Designing a minibinder for the ribonuclease P protein component

The surface of the ribonuclease P protein component poses a chemical problem: it is crowded with positively charged lysines, with aromatic and aliphatic side chains scattered among them. A binder must somehow accommodate both. The structures and effects described here come from a model, and are plausible but untested predictions.

Target sequence: MLPKKNRLTKKKDFEKAYQKGRKFFLKSGDVIINIAENDKLDTRAGFLVGKSFSGKAAYRNKMKRTLREVFHQQLKNIKPGFDIVISCKSNNQNKEQINYTEAPRQLMKLLEKSKLLKK

The starting binder has 73 residues, with two helices joined by an acidic loop: SEQLRQQIVREFMEFMKDLFNHEEDLFQEIEENGEPGDDDDDDDEEAFRQRMMQSLFNQMPDMFEQFVDESLQ

Each design makes substitutions in the binder, starting from the best design so far, and is compared with it. Only improvements are carried forward.

Is Glu70Gln bad news for binding? Prediction: No, good news: binding rises, and the substitution stays. Position 70, in the second helix, gives up a salt bridge with the target's Lys113. Glutamine keeps the hydrogen bond to the target's Lys27 backbone and adds one to its Phe25 backbone. An amide both donates and accepts hydrogen bonds, which may suit this exposed backbone better than a carboxylate does.

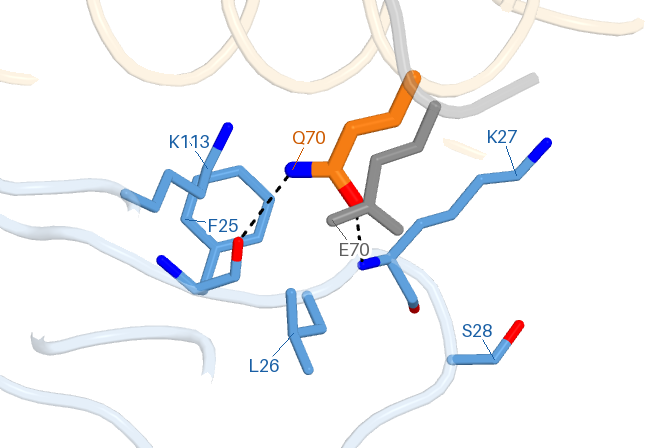
Glu70Gln beside the target's Phe25, Lys27 and Lys113, with the old side chain gray, the new one orange and target residues blue. In every panel, a dashed line is a polar contact in that particular model; the text follows the consensus of the predictions, so the two can differ.

Does Leu19Asn reduce binding to the target? Prediction: Yes, it reduces it. In the first helix, leucine rests against the target's Lys23, whereas asparagine hydrogen-bonds to its Lys89. The binder's Glu11 and Glu23 lose salt bridges, and its His22 loses a hydrogen bond to the target's Ser87. A small polar residue here seems to unsettle the surrounding interface.

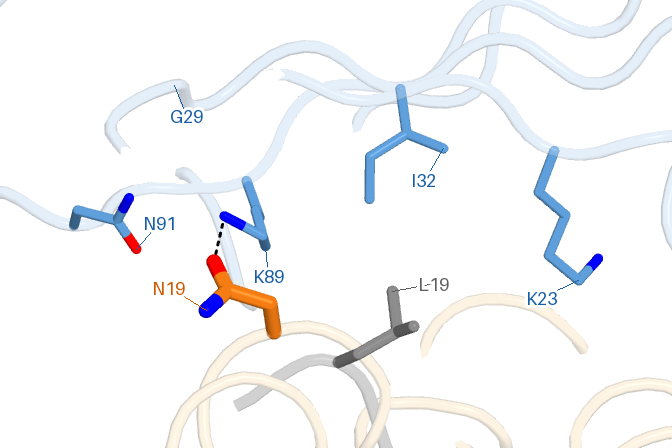
Leu19Asn with the target's Lys23, Ile32 and Lys89.

Is Glu23Thr/Ser55Ala harmful or helpful to the complex? Prediction: Helpful, and both are kept. In the first helix, Thr23 trades a salt bridge with the target's Lys23 for contact and a hydrogen bond with its Tyr18. In the second, Ala55 drops a hydrogen bond to that tyrosine's backbone and nestles against it and the neighboring Gln19. A closer fit around the tyrosine may explain the gain, though neither substitution can be credited alone.

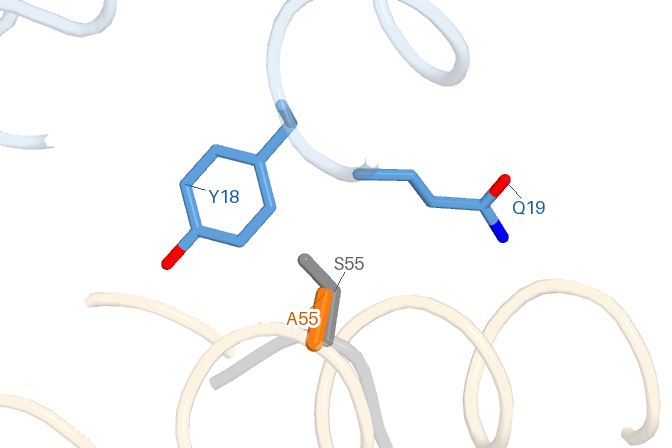
Ser55Ala with the target's Tyr18 and Gln19.

Is Leu26Lys/Glu31Gln/Arg51Tyr bad news for binding? Prediction: Yes, binding suffers. The binder's Lys26 still touches the target's Leu48 and Ser87, but brings a positive charge near its Lys23. Positions 31 and 51 lose their salt bridges with the target's Lys11 and Glu15, respectively. Repulsion at a formerly hydrophobic position is a plausible cause, among several.

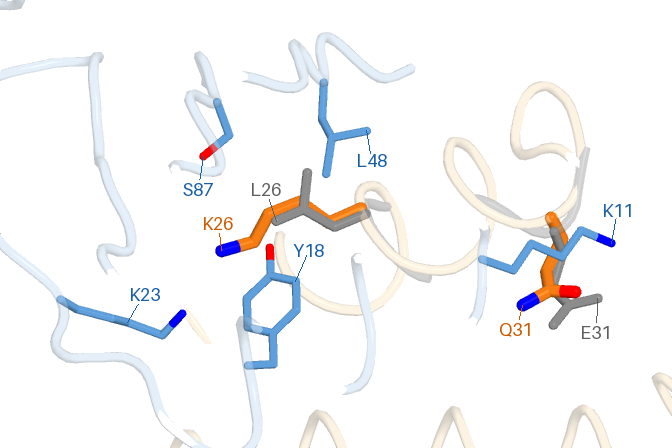
Leu26Lys and Glu31Gln with the target's Lys11, Lys23, Leu48 and Ser87.

Does Asp25Gly/Ile30His/Phe48Met reduce binding? Prediction: Yes, greatly. Glycine cannot reproduce the aspartate's hydrogen bonds to the target's Ser52, and histidine leaves the patch of target Lys11, Phe14 and Leu48 that isoleucine covers. The binder's Met48 retains contact with the target's Glu15. The first helix thus loses both a polar and a hydrophobic anchor, which probably explains the drop.

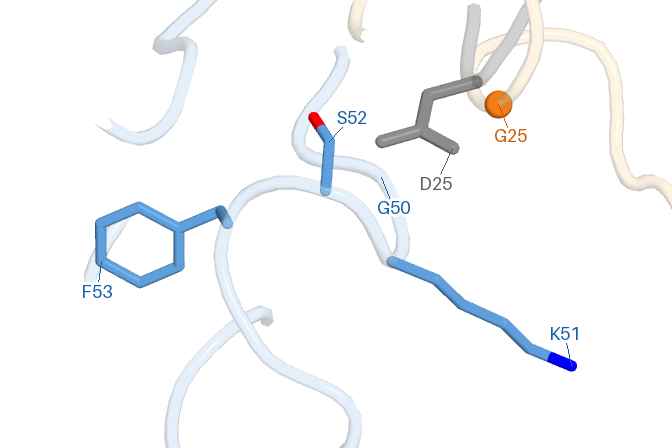
Asp25Gly beside the target loop from Gly50 to Phe53.

Is Gly37Ser harmful or helpful to the complex? Prediction: Neither; roughly neutral, so glycine stays. This binder loop position only grazes the target's Lys10, and serine also brushes its Lys12. A few contacts appear elsewhere without evident benefit.

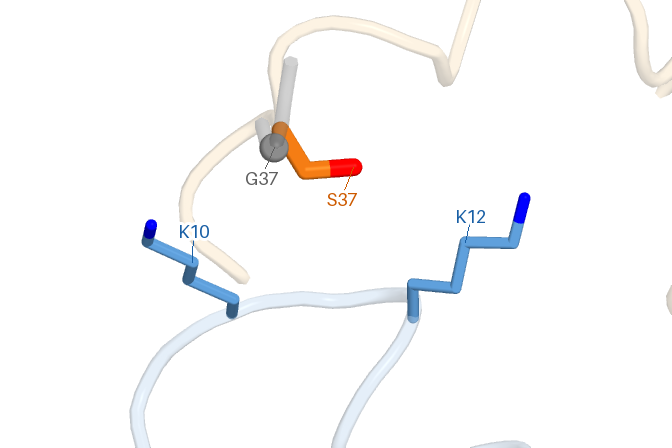
Gly37Ser near the target's Lys10 and Lys12.

Is Asp43Glu bad news for binding? Prediction: No, it's neutral news. The longer loop side chain loses a salt bridge with the target's Lys12 and remains near the like charge of its Glu15. That bridge appears to contribute little.

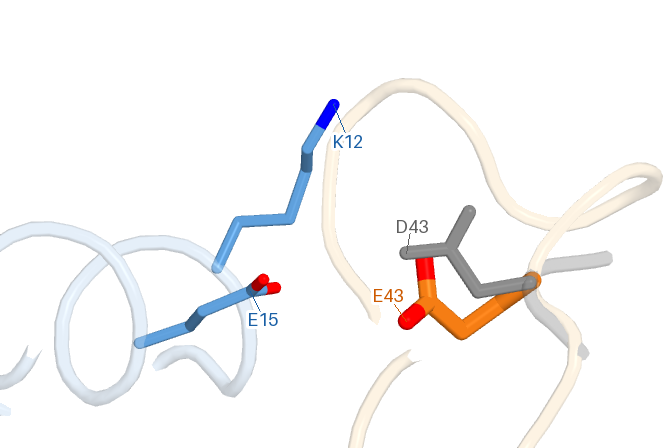
Asp43Glu near the target's Lys12 and Glu15.

Does Asp25Arg/Glu31Phe reduce binding? Prediction: Yes, it reduces it. Arginine touches the target's Ser52 but lacks the aspartate's hydrogen bonds to its side chain and backbone. Phenylalanine exchanges the salt bridge with the target's Lys11 for a hydrogen bond from the binder's backbone. Both designs that remove Asp25 fare worse, suggesting that a short hydrogen-bond acceptor suits this target loop, although neither isolates it.

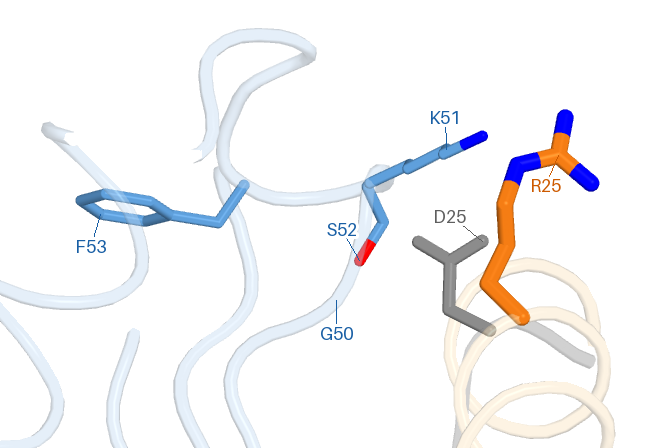
Asp25Arg with the target's Gly50, Lys51 and Ser52.

Is Glu35Ala/Ala55Arg/Gln59Ser harmful or helpful to the complex? Prediction: Neither; roughly neutral. The binder's Ala35 preserves the backbone-to-backbone hydrogen bonds with the target's Thr9 and Lys11, which need no particular side chain. Arg55 bonds to the target backbone at Gln19 and Gly21 but approaches its positive Lys23, while position 59 loses its bonds to the target backbone. Gains and losses may cancel.

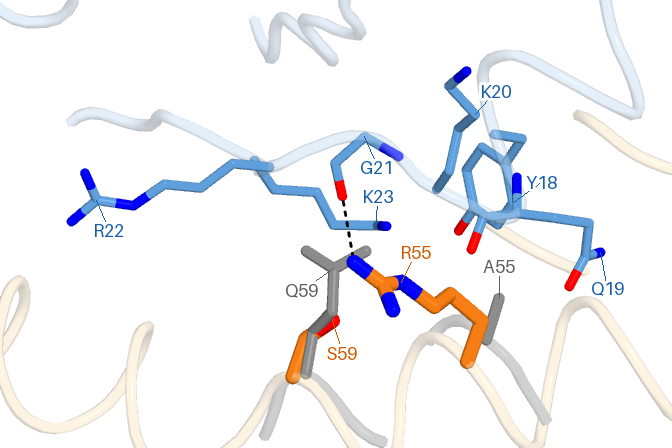
Ala55Arg and Gln59Ser along the target's Tyr18 to Lys23.

Is Arg51Tyr/Gln59Glu bad news for binding? Prediction: No, binding holds. The binder's Tyr51 lies against the target's Glu15 and Gln19 without the former salt bridge, and Glu59 forms a new one with the target's Lys23. The binder's Thr23 loses hold of the target's Tyr18. Arg51Tyr is tolerated here, hinting that it is not the sole cause of the earlier loss alongside Leu26Lys.

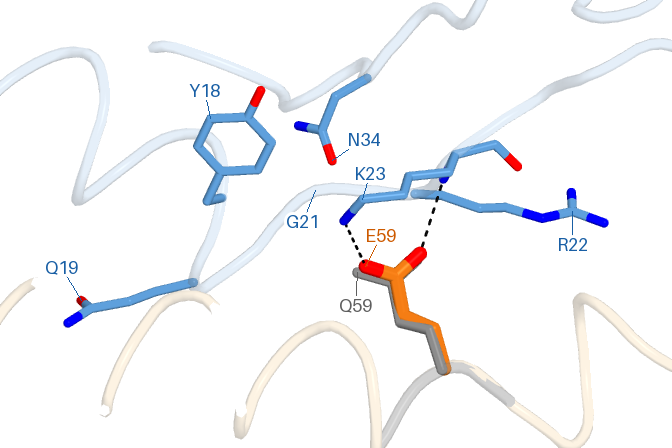
Gln59Glu with the target's Gly21, Arg22 and Lys23.

Does Ile30Glu/Glu31Ser/Asp40Glu reduce binding? Prediction: Yes, sharply. None of the new residues keeps a lasting contact, and the binder's Glu29 lets go of the target's Leu48 and Lys64. Both large losses involve a polar replacement for Ile30, suggesting that the target's Phe14 and Leu48 need a hydrophobic partner there.

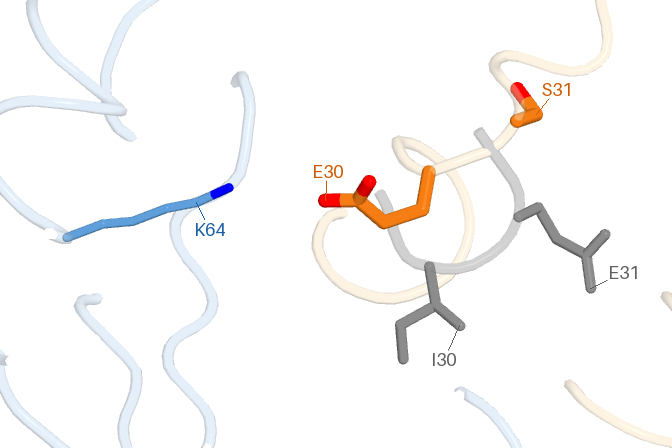
Ile30Glu and Glu31Ser with the target's Lys64, the old binder overlaid on the new pose.

Is Leu19Met/Phe48Met/Gln59Ser harmful or helpful to the complex? Prediction: Helpful, and all three are kept. The binder's Met19 settles against the target's Ile32, which leucine only skims, and Met48 maintains contact with the target's Glu15. Ser59 hydrogen-bonds to the side chain of the target's Lys23 instead of the nearby backbone. Methionine's flexible, nonpolar reach may help at position 19, where asparagine does poorly, but the credit cannot be divided.

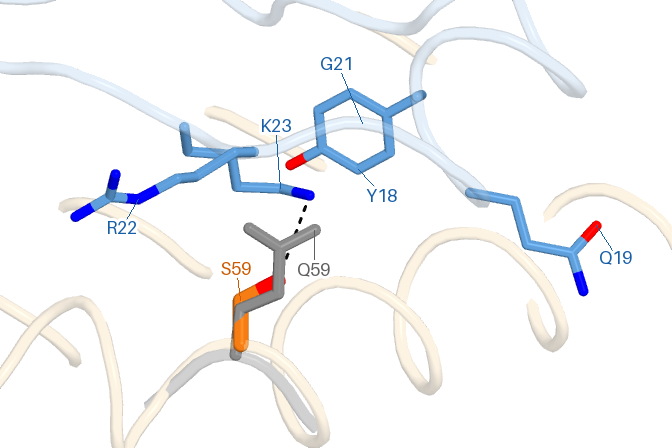
Gln59Ser with the target's Gly21, Arg22 and Lys23.

Is Glu32Arg/Asp62Asn bad news for binding? Prediction: No, it makes little difference. Salt bridges with the target's Lys51 and Arg22 disappear, and the binder's Arg32 puts a like charge beside that lysine. The contacts do not explain this tolerance, though water may screen these charges.

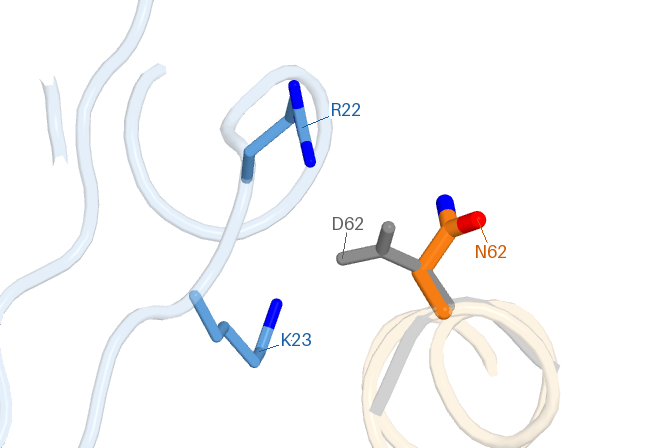
Asp62Asn near the target's Arg22 and Lys23.

Does Glu29Trp/Glu31Tyr/Arg51Lys reduce binding? Prediction: No, binding holds. The first two substitutions remove salt bridges with the target's Lys64 and Lys11, but tryptophan lies against its Phe14 and Leu48, perhaps compensating with hydrophobic contact. The binder's Lys51 preserves the bridge to the target's Glu15.

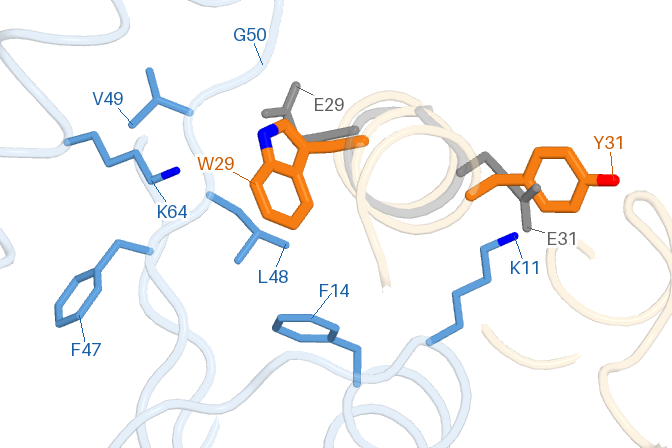
Glu29Trp and Glu31Tyr with the target's Lys11, Phe14, Leu48 and Lys64.

Is Glu11Asp/Asp39Arg/Ala55Leu harmful or helpful to the complex? Prediction: Harmful. The binder's shorter Asp11 loses the salt bridge with the target's Lys27, while loop position 39 makes no lasting contact either way. Leu55 touches the same target residues as alanine, but the binder's Ser59 loses its bond to the target's Lys23. The lost bonds or the added positive charge could be responsible; bulk at 55 is a less certain cause, given that arginine is tolerated.

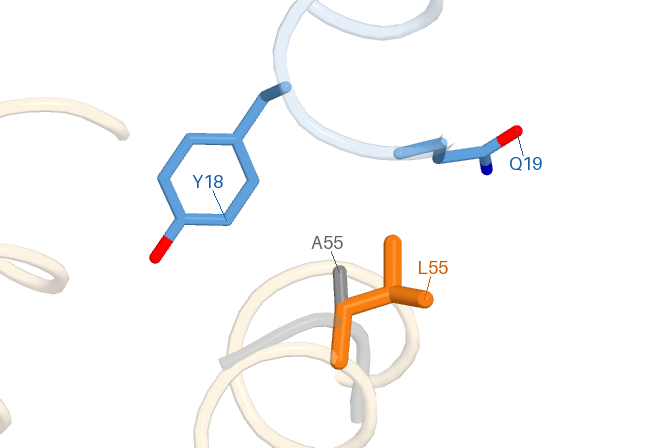
Ala55Leu with the target's Tyr18 and Gln19.

Is Glu31Val/Ala55Ser/Asp69Glu bad news for binding? Prediction: No, it's neutral news. The binder's Val31 keeps a backbone hydrogen bond to the target's Lys11, and the salt bridge again seems dispensable. Ser55 hydrogen-bonds to the target's Lys23 and to its backbone at Tyr18 and Gln19, so alanine looks optional. Position 69 stays out of contact.

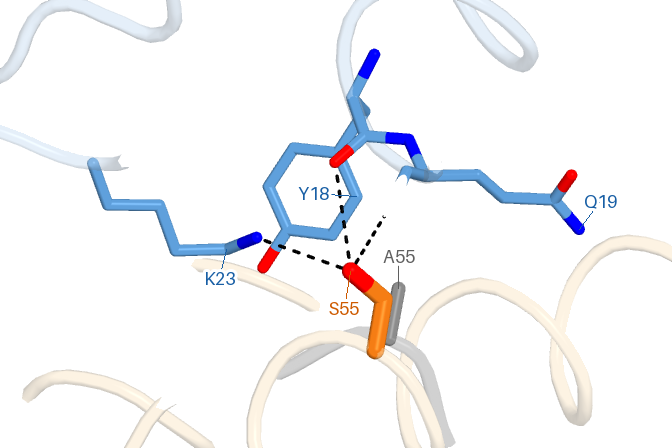
Ala55Ser with the target's Tyr18, Gln19 and Lys23.

Does Asp38Ser reduce binding? Prediction: No, binding holds, and aspartate stays. This binder loop residue has only a glancing contact with the target's Lys10, so there is probably little to lose.

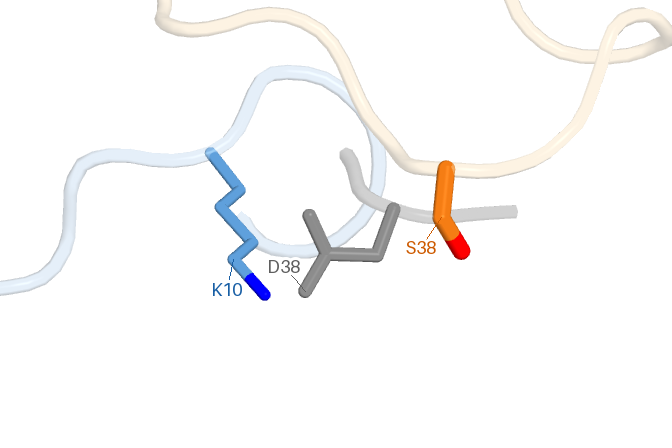
Asp38Ser near the target's Lys10.

The best design overall carries Leu19Met/Glu23Thr/Phe48Met/Ser55Ala/Gln59Ser/Glu70Gln. It is predicted to bind far better than the starting binder, with a confidently modelled interface.

Final sequence: SEQLRQQIVREFMEFMKDMFNHTEDLFQEIEENGEPGDDDDDDDEEAMRQRMMQALFNSMPDMFEQFVDQSLQ

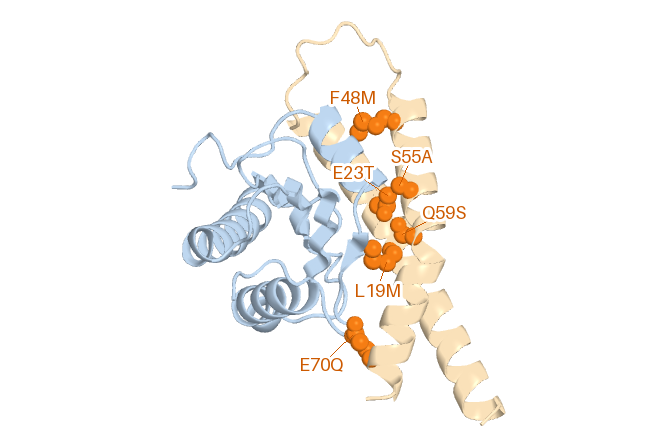
The final complex, with the target pale blue, the binder pale orange and the substituted side chains as orange spheres.

What does this target want from a binder? In the first helix, the predictions favor hydrophobic side chains: Ile30 against the target's Phe14 and Leu48, Leu26 against its Tyr18 and Leu48, and Met19 against its Ile32. They also favor the binder's Asp25 bonding to the target's Ser52, Thr23 beside its Tyr18, and Glu11 reaching its Lys27. In the second helix, they favor a neutral amide at 70 facing the target backbone, and accept alanine or serine at 55. Most of these preferences are inferred from grouped substitutions.

The predictions argue against polar replacements at binder positions 19 and 30, a positive charge at 26, and the removal of Asp25. Several salt bridges, including those from binder positions 31, 32, 43 and 62, can go at little predicted cost. Despite the target's many lysines, hydrophobic fit and well-placed hydrogen bonds appear to matter more than pairing every charge.